A tyrosine on a helix is the only aromatic residue at this site on an RNA-binding protein from Bacteroidota. The rest of the site mixes leucines and other greasy side chains with aspartates and small polar residues. The binder is a nanobody, numbered sequentially along its chain, as is the target. All structures and binding outcomes here come from computed models of the interface, not from measurement.

Target sequence: MYYYVLSDSVIVTMNILVSNLSANIIADDLVTLFSVYGSVSFAAIVRDKKSGRSKGRAFLEMPHDAQGEQAILALNHSLLDGMEMLVQEIIYKPGEFNN

Starting nanobody: EVQLLESGGGLVQPGGSLRLSCAASGRTSLIYATGWFRQAPGKGREFVATISWDSGSTYYGDSVKGRFTISRDNSKNTAYLQMNSLRAEDTAVYYCAASLVYRSVMSGERAYVYWGQGTQVTVSS

Computed backbone of the complex, before any changes:
């Protein structure tokens, strides 16, 4: 006989990479878009450390992975500010967001 | 952030006409489409119409096709809903909404991330 213990409080954070972003996009635009699907606990635009210019990428965290899955399904390949936004789950954030 | 302000609501007789306006301010260059939804008392929110700011392509809910026309003036960051041949069942609060992204289904509420406060339209004799 097997027992399965389900934790009602387990947060399974999903890390999300957004690519092919226009330089006009700021993190708040992404928070607004992704918040339709659930809680967003982190969002940041990848910027060149020297110039500060956007690299066309962003990272988000959603603490509930099912909400993250729905966001990816709905937003991947959508057209944002004239560019096809690519949205995918990643296993870990690059070090530039861990500072 | 985008702010949307509806105007043009009011009381009108059956068979009459009314024109709603939706003025956008803020980061308006990011807007892909403006849509109209409505909510009658005791009912859910219903899709009315949407227009792309880029192409001018339009799409209408079945209950309003042939009577309502959505249009835009990009120089004023404003969308319009011309409502003709109004009926009692058109009575509702009308909401303007804006999307930042193109999606294959633009009639769903989840395509829109900014919403106005609504304007009342009442069709009554």
């Amino acid at each position: 006989m097997y027992y399965y213990v389900l934790s009602d409080s387990v947060i399974v954070t999903m890390n999300i990479l957004v690519s092919n972003l226009s330089a006009n996009i700021i993190a708040d635009d992404l928070v607004t878009l992704f918040s339709v699907y659930g809680s967003v606990s982190f969002a940041a635009i990848v910027r060149d450390k020297k110039s500060g210019r956007s690299k066309g990428r962003a990272f988000l965290e959603m603490p509930h992975d099912a909400q993250g899955e729905q966001a990816i399904l709905a937003l991947n390949h959508s057209l944002l500010d004239g560019m096809e936004m690519l949205v995918q789950e990643i296993i870990y954030k690059p070090g530039e967001f861990n500072n | 952030e985008v702010q949307l302000l509806e105007s043009g609501g009011g009381l009108v007789q059956p068979g009459g006409s009314l024109r709603l306006s939706c003025a956008a301010s803020g980061r308006t260059s990011l807007i892909y489409a403006t849509g109209w939804f409505r909510q009658a008392p005791g009912k859910g929110r219903e899709f009315v119409a949407t227009i792309s700011w880029d192409s001018g392509s339009t799409y209408y809910g079945d209950s309003v096709k042939g009577r309502f026309t959505i249009s835009r003036d990009n120089s004023k960051n404003t969308a319009y809903l011309q409502m003709n041949s109004l009926r009692a069942e058109d009575t509702a609060v009308y909401y303007c909404a804006a999307s930042l992204v193109y999606r294959s289904v633009m009639s769903g509420e989840r395509a829109y991330v900014y919403w106005g406060q609504g304007t009342q339209v009442t069709v009554s004799s």

In the starting model, the binder's CDR1 loop lies near the target's Asn24, Ile25, Ile26, Asp29 and Asp81. Its CDR3 loop runs from the helix bearing Thr32, Leu33, Val36 and that tyrosine, Tyr37, to the strand formed by Ser78, Leu79 and Leu80. Each candidate carries mutations in the nanobody and is compared with its parent, the best design so far.

## Positions 52, 101 and 103

Q: What comes of combining Ser52Ile in CDR2 with Val101Ile and Arg103Asn in CDR3?

A: The modelled interface improves, and this candidate becomes the parent. Ile101 keeps valine's contacts with the target's Leu33, Ser78 and Leu80 but loses Leu79. Asn103 gives up arginine's hydrogen bond to the target's Tyr37, and position 52 has no lasting contact before or after. These contacts do not explain the gain, and no single mutation can be credited.

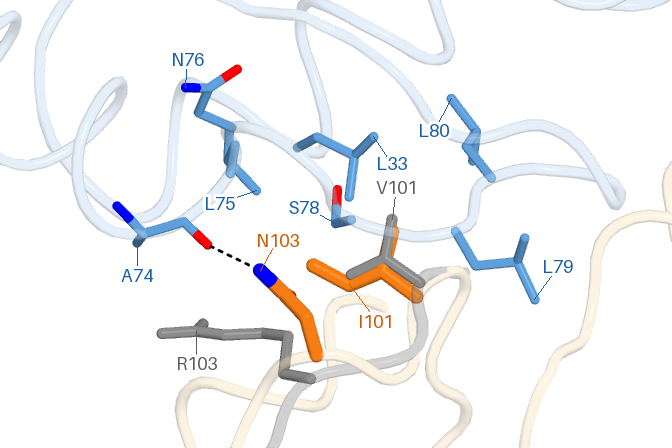
Val101Ile and Arg103Asn near the target's Leu33 and Ala74 to Leu80, with old side chains gray, new ones orange and target residues blue. In every panel, a dashed line is a polar contact in that particular model; some don't hold up in repeat predictions, and the text doesn't count them.

## Positions 27, 102 and 113

Q: How does Arg27Thr in CDR1 fare alongside Tyr102Arg and Val113Ile in CDR3?

A: Predicted binding is sharply reduced, and the candidate cannot be placed reliably. The parent's Arg27 forms a salt bridge with the target's Asp29, hydrogen-bonds to the Asn24 backbone and rests on Ile26. Short, neutral threonine could hardly do all that, though the other mutations may share the blame.

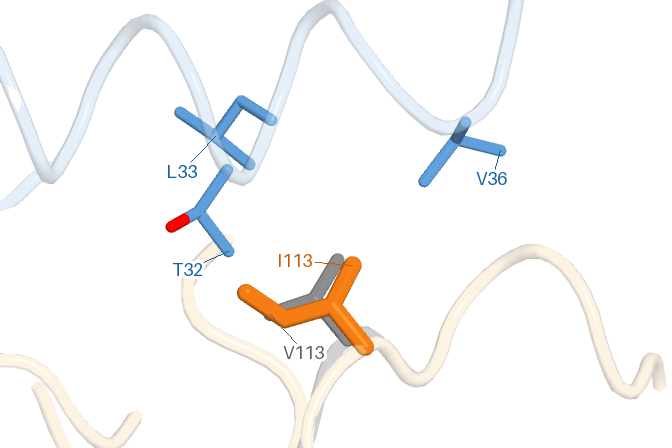
Val113Ile, laid onto the parent's pose, beside the target's Thr32, Leu33 and Val36.

## Position 114

Q: What does Tyr114Arg do at the end of CDR3?

A: It brings a large predicted loss. Arginine keeps tyrosine's contact with the target's Thr32 and even adds a hydrogen bond, while the binder's Leu30 slips off the target's Ile25. Perhaps a flat ring supports the loops better than a flexible, charged chain.

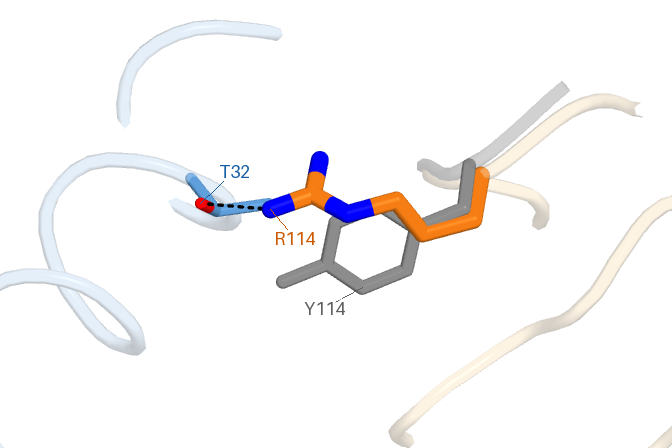
Tyr114Arg beside the target's Thr32.

## Position 32

Q: Does Tyr32Phe, which removes a hydroxyl from CDR1, change anything?

A: Predicted binding is unchanged, so the parent stays. Neither ring makes steady contact with the target in this pose.

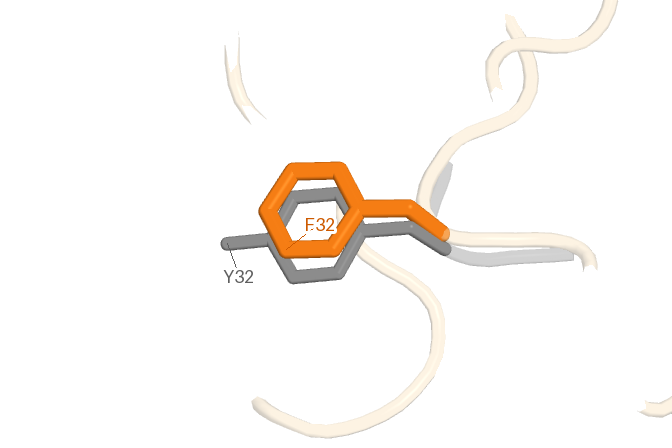
Tyr32Phe, with no target residue close enough to draw.

## Position 54

Q: And Asp54Glu, a longer acid in CDR2?

A: Predicted affinity holds level, and the mutation is not kept. The charge is the same, and neither side chain engages the target.

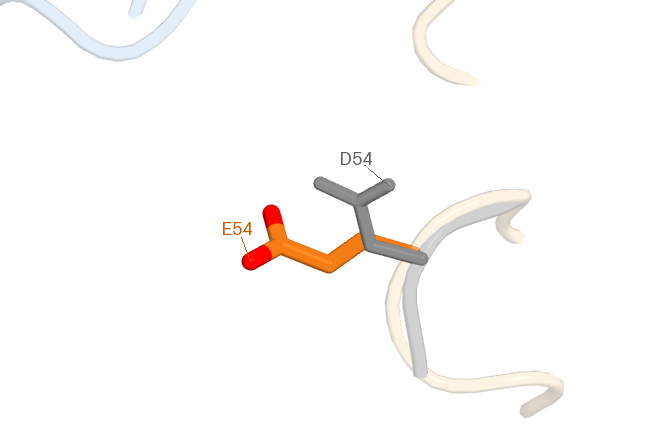
Asp54Glu, with no target residue near enough to show.

## Positions 30, 100 and 102

Q: What follows from Leu30Thr in CDR1 with Leu100Gly and Tyr102Asn in CDR3?

A: The modelled interface deteriorates badly, leaving no trustworthy pose. In the parent, Leu30 lies against the target's Ile25 and Asp81, Leu100 covers its Leu33, and Tyr102 only grazes its Leu79. Losing the leucines' greasy surface is a plausible cause, but the mutations are not separated here.

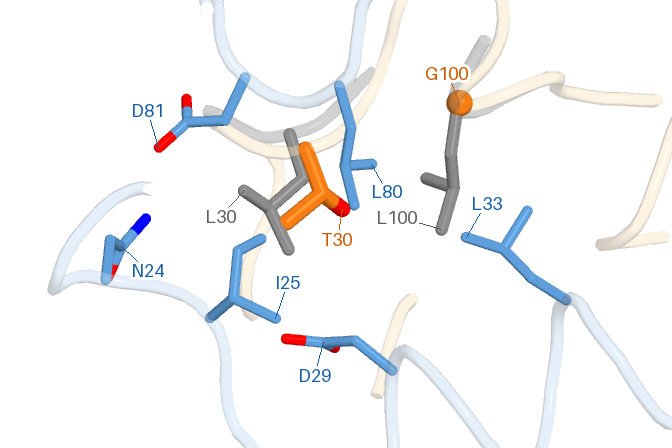
Leu30Thr and Leu100Gly, overlaid on the parent's pose, near the target's Ile25, Leu33 and Asp81.

## Position 101

Q: How does Ile101Met, an unbranched side chain in CDR3, compare?

A: This candidate is predicted to bind worse. Methionine retains the target's Leu33, Ser78 and Leu80 and also reaches Leu75. The extra reach may not repay the cost of holding a flexible chain still.

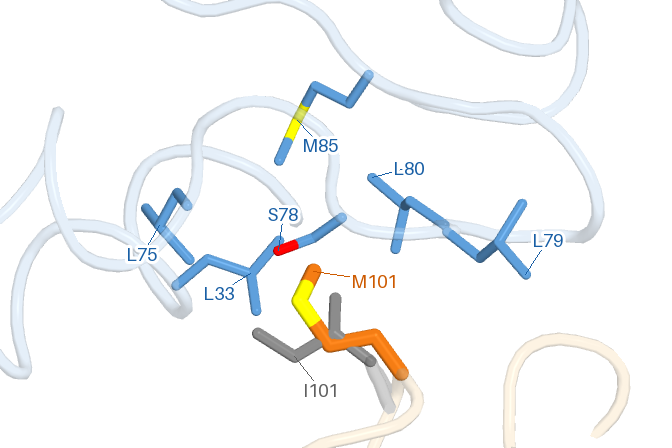
Ile101Met among the target's Leu33, Leu75, Ser78 and Leu80.

## Position 101 again

Q: What about Ile101Thr?

A: Predicted affinity rises, making this the new parent. Threonine touches the same target residues, Leu33, Ser78 and Leu80, but its neighbours gain. The binder's Tyr102 forms a backbone-to-backbone hydrogen bond with the target's Leu79, its Tyr32 meets that leucine too, and its Asn103 bonds to the target's Asn76 backbone. A smaller branched residue may let CDR3 settle closer to the strand.

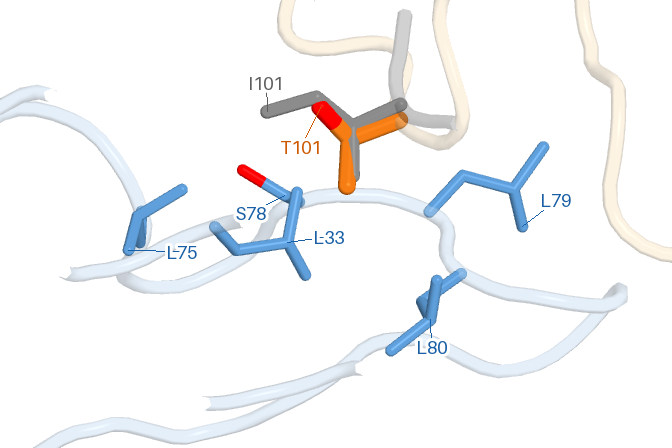
Ile101Thr beside the target's Leu33, Ser78, Leu79 and Leu80.

## Position 102

Q: What happens with Tyr102Leu in CDR3?

A: The predicted loss is large. Leucine merely brushes the target's Ser78 and Leu79, and the backbone hydrogen bond disappears, as do the bonds from the binder's Asn103 to the target's Asn76 and Ser78. A side-chain change can apparently unseat the main chain around it.

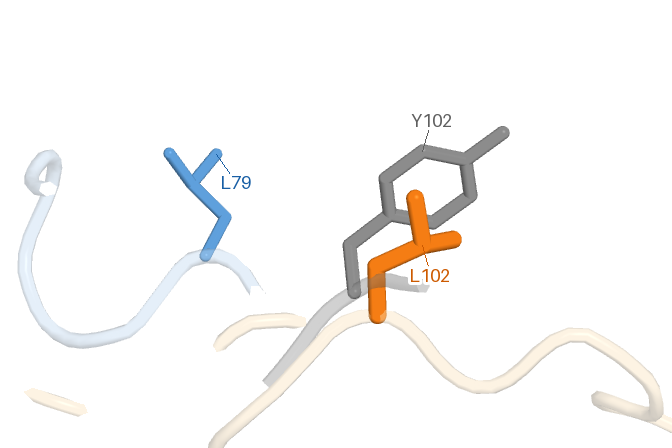
Tyr102Leu next to the target's Leu79.

## Position 27

Q: How does Arg27Lys, which keeps the positive charge in CDR1, turn out?

A: Predicted affinity falls steeply, and no dependable pose emerges. Charge alone seems insufficient. Arginine's broad guanidinium group can serve the target's Asp29 and Asn24 backbone together, which lysine's single amino group probably cannot.

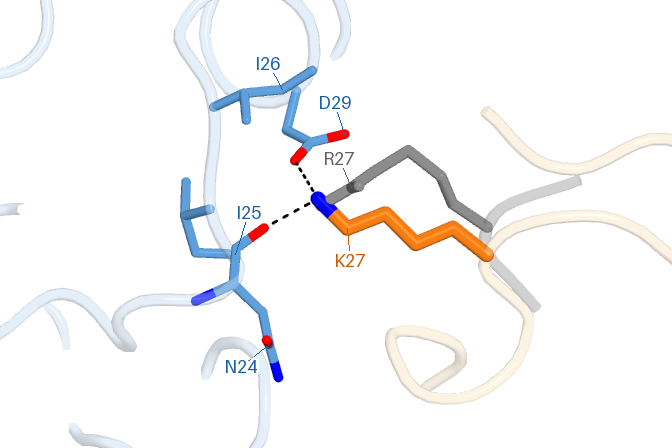
Arg27Lys near the target's Asn24, Ile26 and Asp29.

## Back to position 101

Q: What is the effect of Thr101Arg?

A: The candidate is predicted to bind far worse, and its placement is uncertain. Threonine sits against the target's Leu33, Ser78 and Leu80, a mostly greasy recess that probably has neither room nor a counter-charge for arginine.

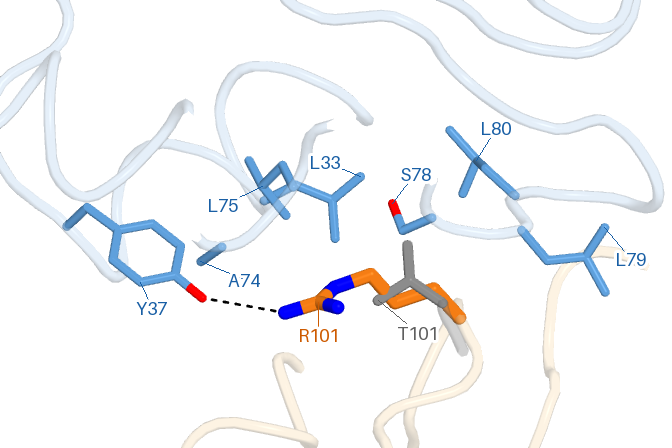
Thr101Arg amid the target's Leu33, Leu75, Ser78 and Leu80.

## Position 110

Q: Where does Arg110Ser in CDR3 lead?

A: Predicted binding is reduced. Arginine lies against the target's Tyr37, whereas serine only skims Val36 and Tyr37. The binder's Met106 also leaves the target's Ala74, and its Asn103 loses the bond to Ser78. A long side chain on the ring may steady this stretch of loop.

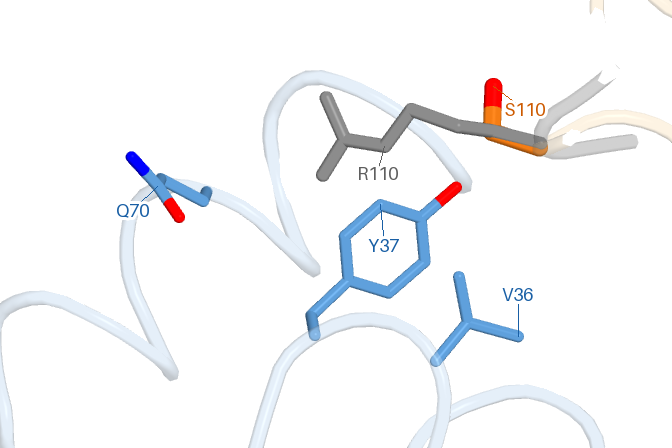
Arg110Ser beside the target's Val36 and Tyr37.

## Positions 30, 32 and 102

Q: How do Leu30Ser and Tyr32Arg in CDR1 work with Tyr102Asp in CDR3?

A: The modelled interface deteriorates severely, with no reliable pose. The parent's Leu30 covers the target's Ile25, while its Tyr32 and Tyr102 both engage the target's Leu79. Polar or charged replacements may suit these greasy partners poorly, but their separate effects are unknown.

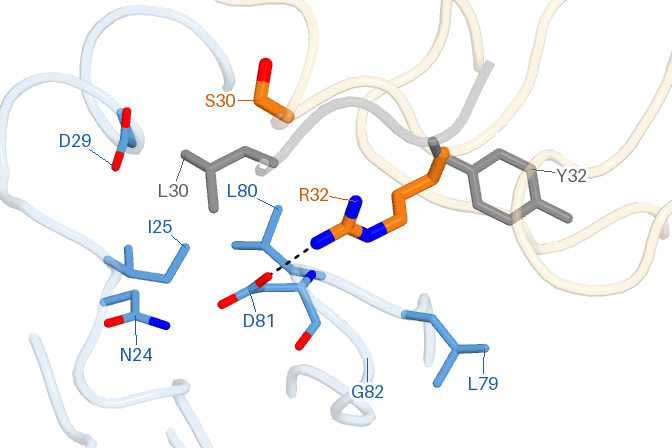
Leu30Ser and Tyr32Arg near the target's Ile25, Leu79 and Asp81.

## Positions 27, 30 and 110

Q: What of Arg27Met and Leu30Phe in CDR1, together with Arg110Gly in CDR3?

A: A large predicted loss follows, and the pose is unresolved. Methionine cannot form a salt bridge with the target's Asp29, and glycine has no side chain to lay on its Tyr37. Both arginines have proved sensitive on their own, so this says little about phenylalanine.

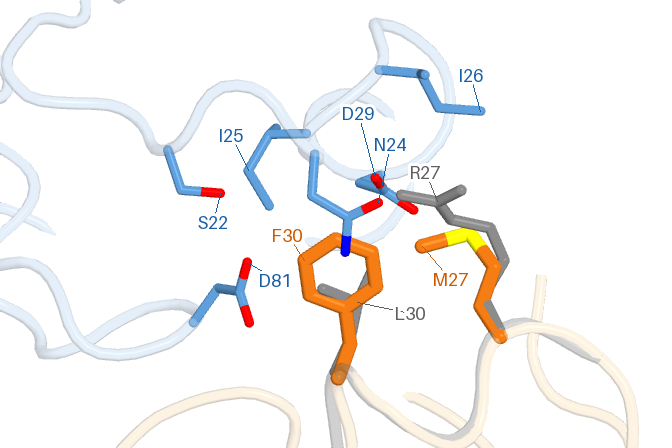
Leu30Phe and Arg27Met, placed on the parent's pose, near the target's Asn24, Ile25, Asp29 and Asp81.

## Position 103

Q: What does Asn103Met do in CDR3?

A: Predicted affinity falls a long way. The parent's asparagine hydrogen-bonds to the target's Ser78 and to the backbone of Ala74 and Asn76. Methionine offers only packing, against Ala74 and Leu75, which probably leaves those polar groups without a partner.

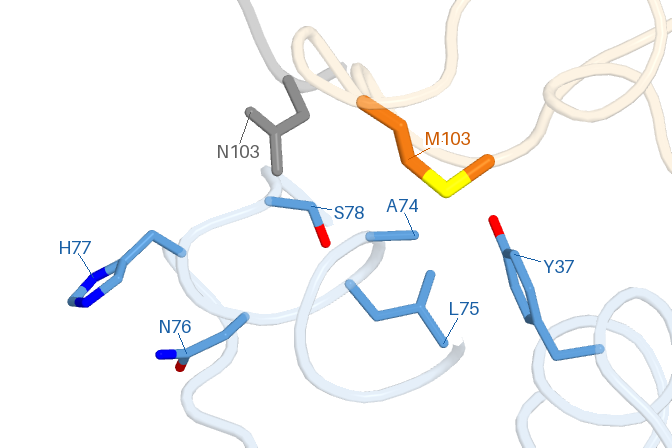
Asn103Met beside the target's Ala74, Leu75, Asn76 and Ser78.

## Position 102 again

Q: How does Tyr102Asn fare by itself?

A: Predicted binding is improved, and the candidate becomes the parent. In place of tyrosine's main-chain bond, asparagine hydrogen-bonds to the backbone of the target's Leu79 and nestles against that residue. The binder's Thr101 now reaches Leu79 too, although its Asn103 lets go of the target's Asn76 and Ser78. An amide seems to suit this strand edge, which points to the accompanying mutations, or the different parent, for the earlier loss with Tyr102Asn.

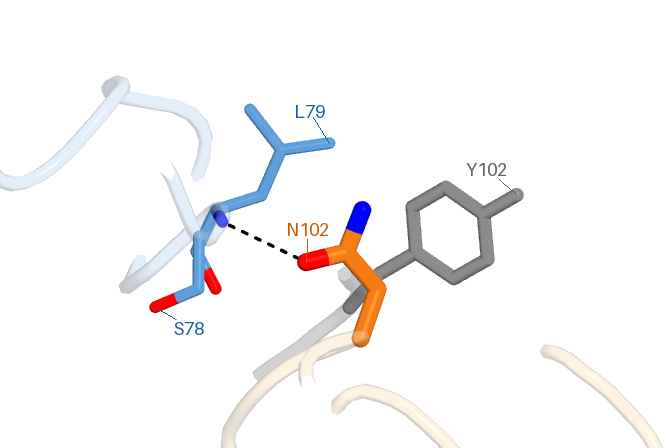
Tyr102Asn next to the target's Ser78 and Leu79.

## Position 100

Q: What changes with Leu100Ile in CDR3?

A: Predicted binding stays about the same, and the parent is retained. Isoleucine keeps the target's Leu33 and adds Leu80, while the binder's Leu30 loses the target's Ile25. The shifts may cancel.

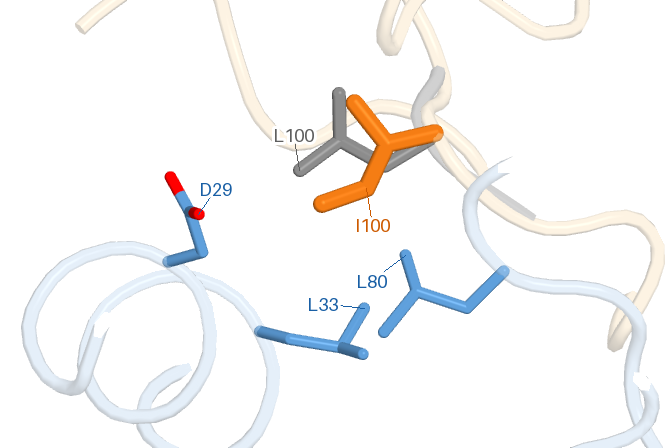
Leu100Ile near the target's Leu33 and Leu80.

## Positions 29, 100 and 104

Q: What results from Ser29Lys in CDR1 with Leu100Phe and Ser104Gln in CDR3?

A: This candidate is predicted to bind much worse. Gln104 gains a hydrogen bond to the target's Tyr37, and Lys29, like serine, scarcely meets its Asp81. Phe100 trades firm contact with the target's Leu33 for glancing ones with Leu33, Leu79 and Leu80. The ring may be too bulky, though it is not tested alone.

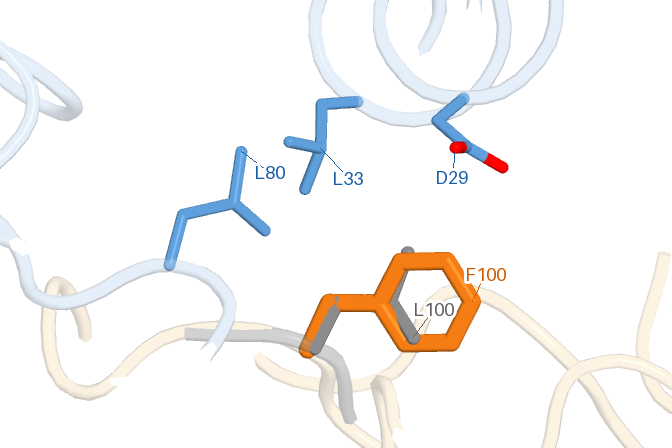
Leu100Phe near the target's Asp29, Leu33 and Leu80.

## Another change at position 101

Q: How does Thr101Ala compare?

A: The modelled interface deteriorates. Threonine fits against the target's Leu33, Leu79 and Leu80, while alanine only brushes Leu33, Ser78 and Leu79. The binder's Asn102 gains a main-chain bond to Leu79, but alanine seems too small to fill the recess.

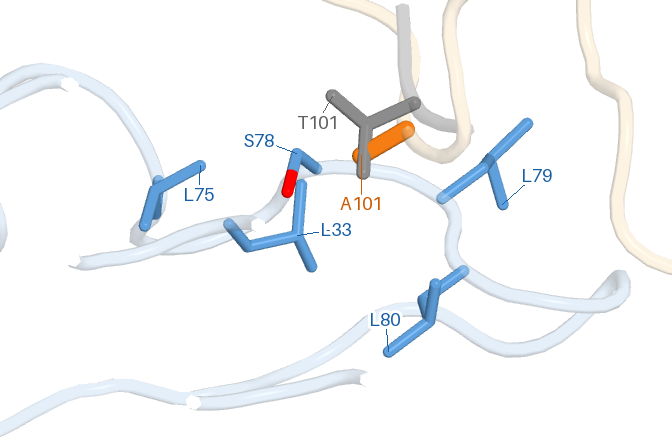
Thr101Ala among the target's Leu33, Ser78, Leu79 and Leu80.

## What this target wants

The best design overall carries Ser52Ile, Val101Thr, Tyr102Asn and Arg103Asn. Its modelled pose is confident, and it is predicted to bind far better than the start.

Final nanobody: EVQLLESGGGLVQPGGSLRLSCAASGRTSLIYATGWFRQAPGKGREFVATIIWDSGSTYYGDSVKGRFTISRDNSKNTAYLQMNSLRAEDTAVYYCAASLTNNSVMSGERAYVYWGQGTQVTVSS

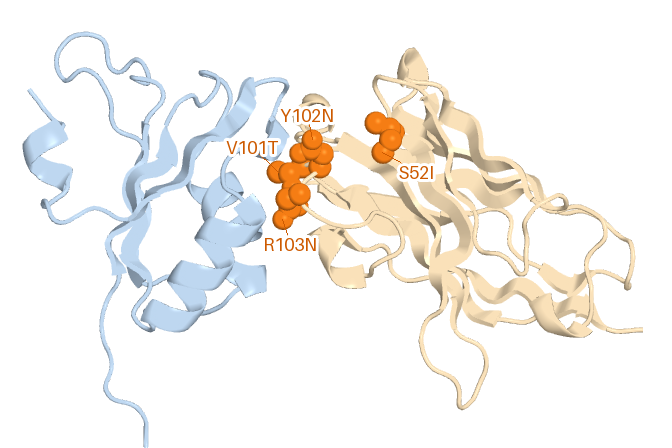
The final complex, with the target pale blue, the binder pale orange and side chains that differ from the start as orange spheres.

In CDR1, the predictions favor Arg27 against the target's Asn24, Ile26 and Asp29, where even lysine falls short. Leu30 beside the target's Ile25 looks worth keeping, though it is only ever changed in combination.

In CDR3, they favor leucine or isoleucine at 100 over the target's Leu33, and a compact, branched threonine at 101 among its leucines. Asparagine suits 102, bonding to the backbone of the target's Leu79. It also suits 103, where it ends up bonded to the target's Tyr37 and touching Leu75. Arg110 on the target's Val36 and Tyr37, and Tyr114 on its Thr32, complete the hold on the helix.

The predictions argue against long or tiny side chains at 101, leucine at 102, methionine at 103, serine at 110 and arginine at 114, and show nothing to gain from conservative changes away from the interface. They favor side chains that fit closely and preserve their neighbours' contacts over those that simply add a contact of their own.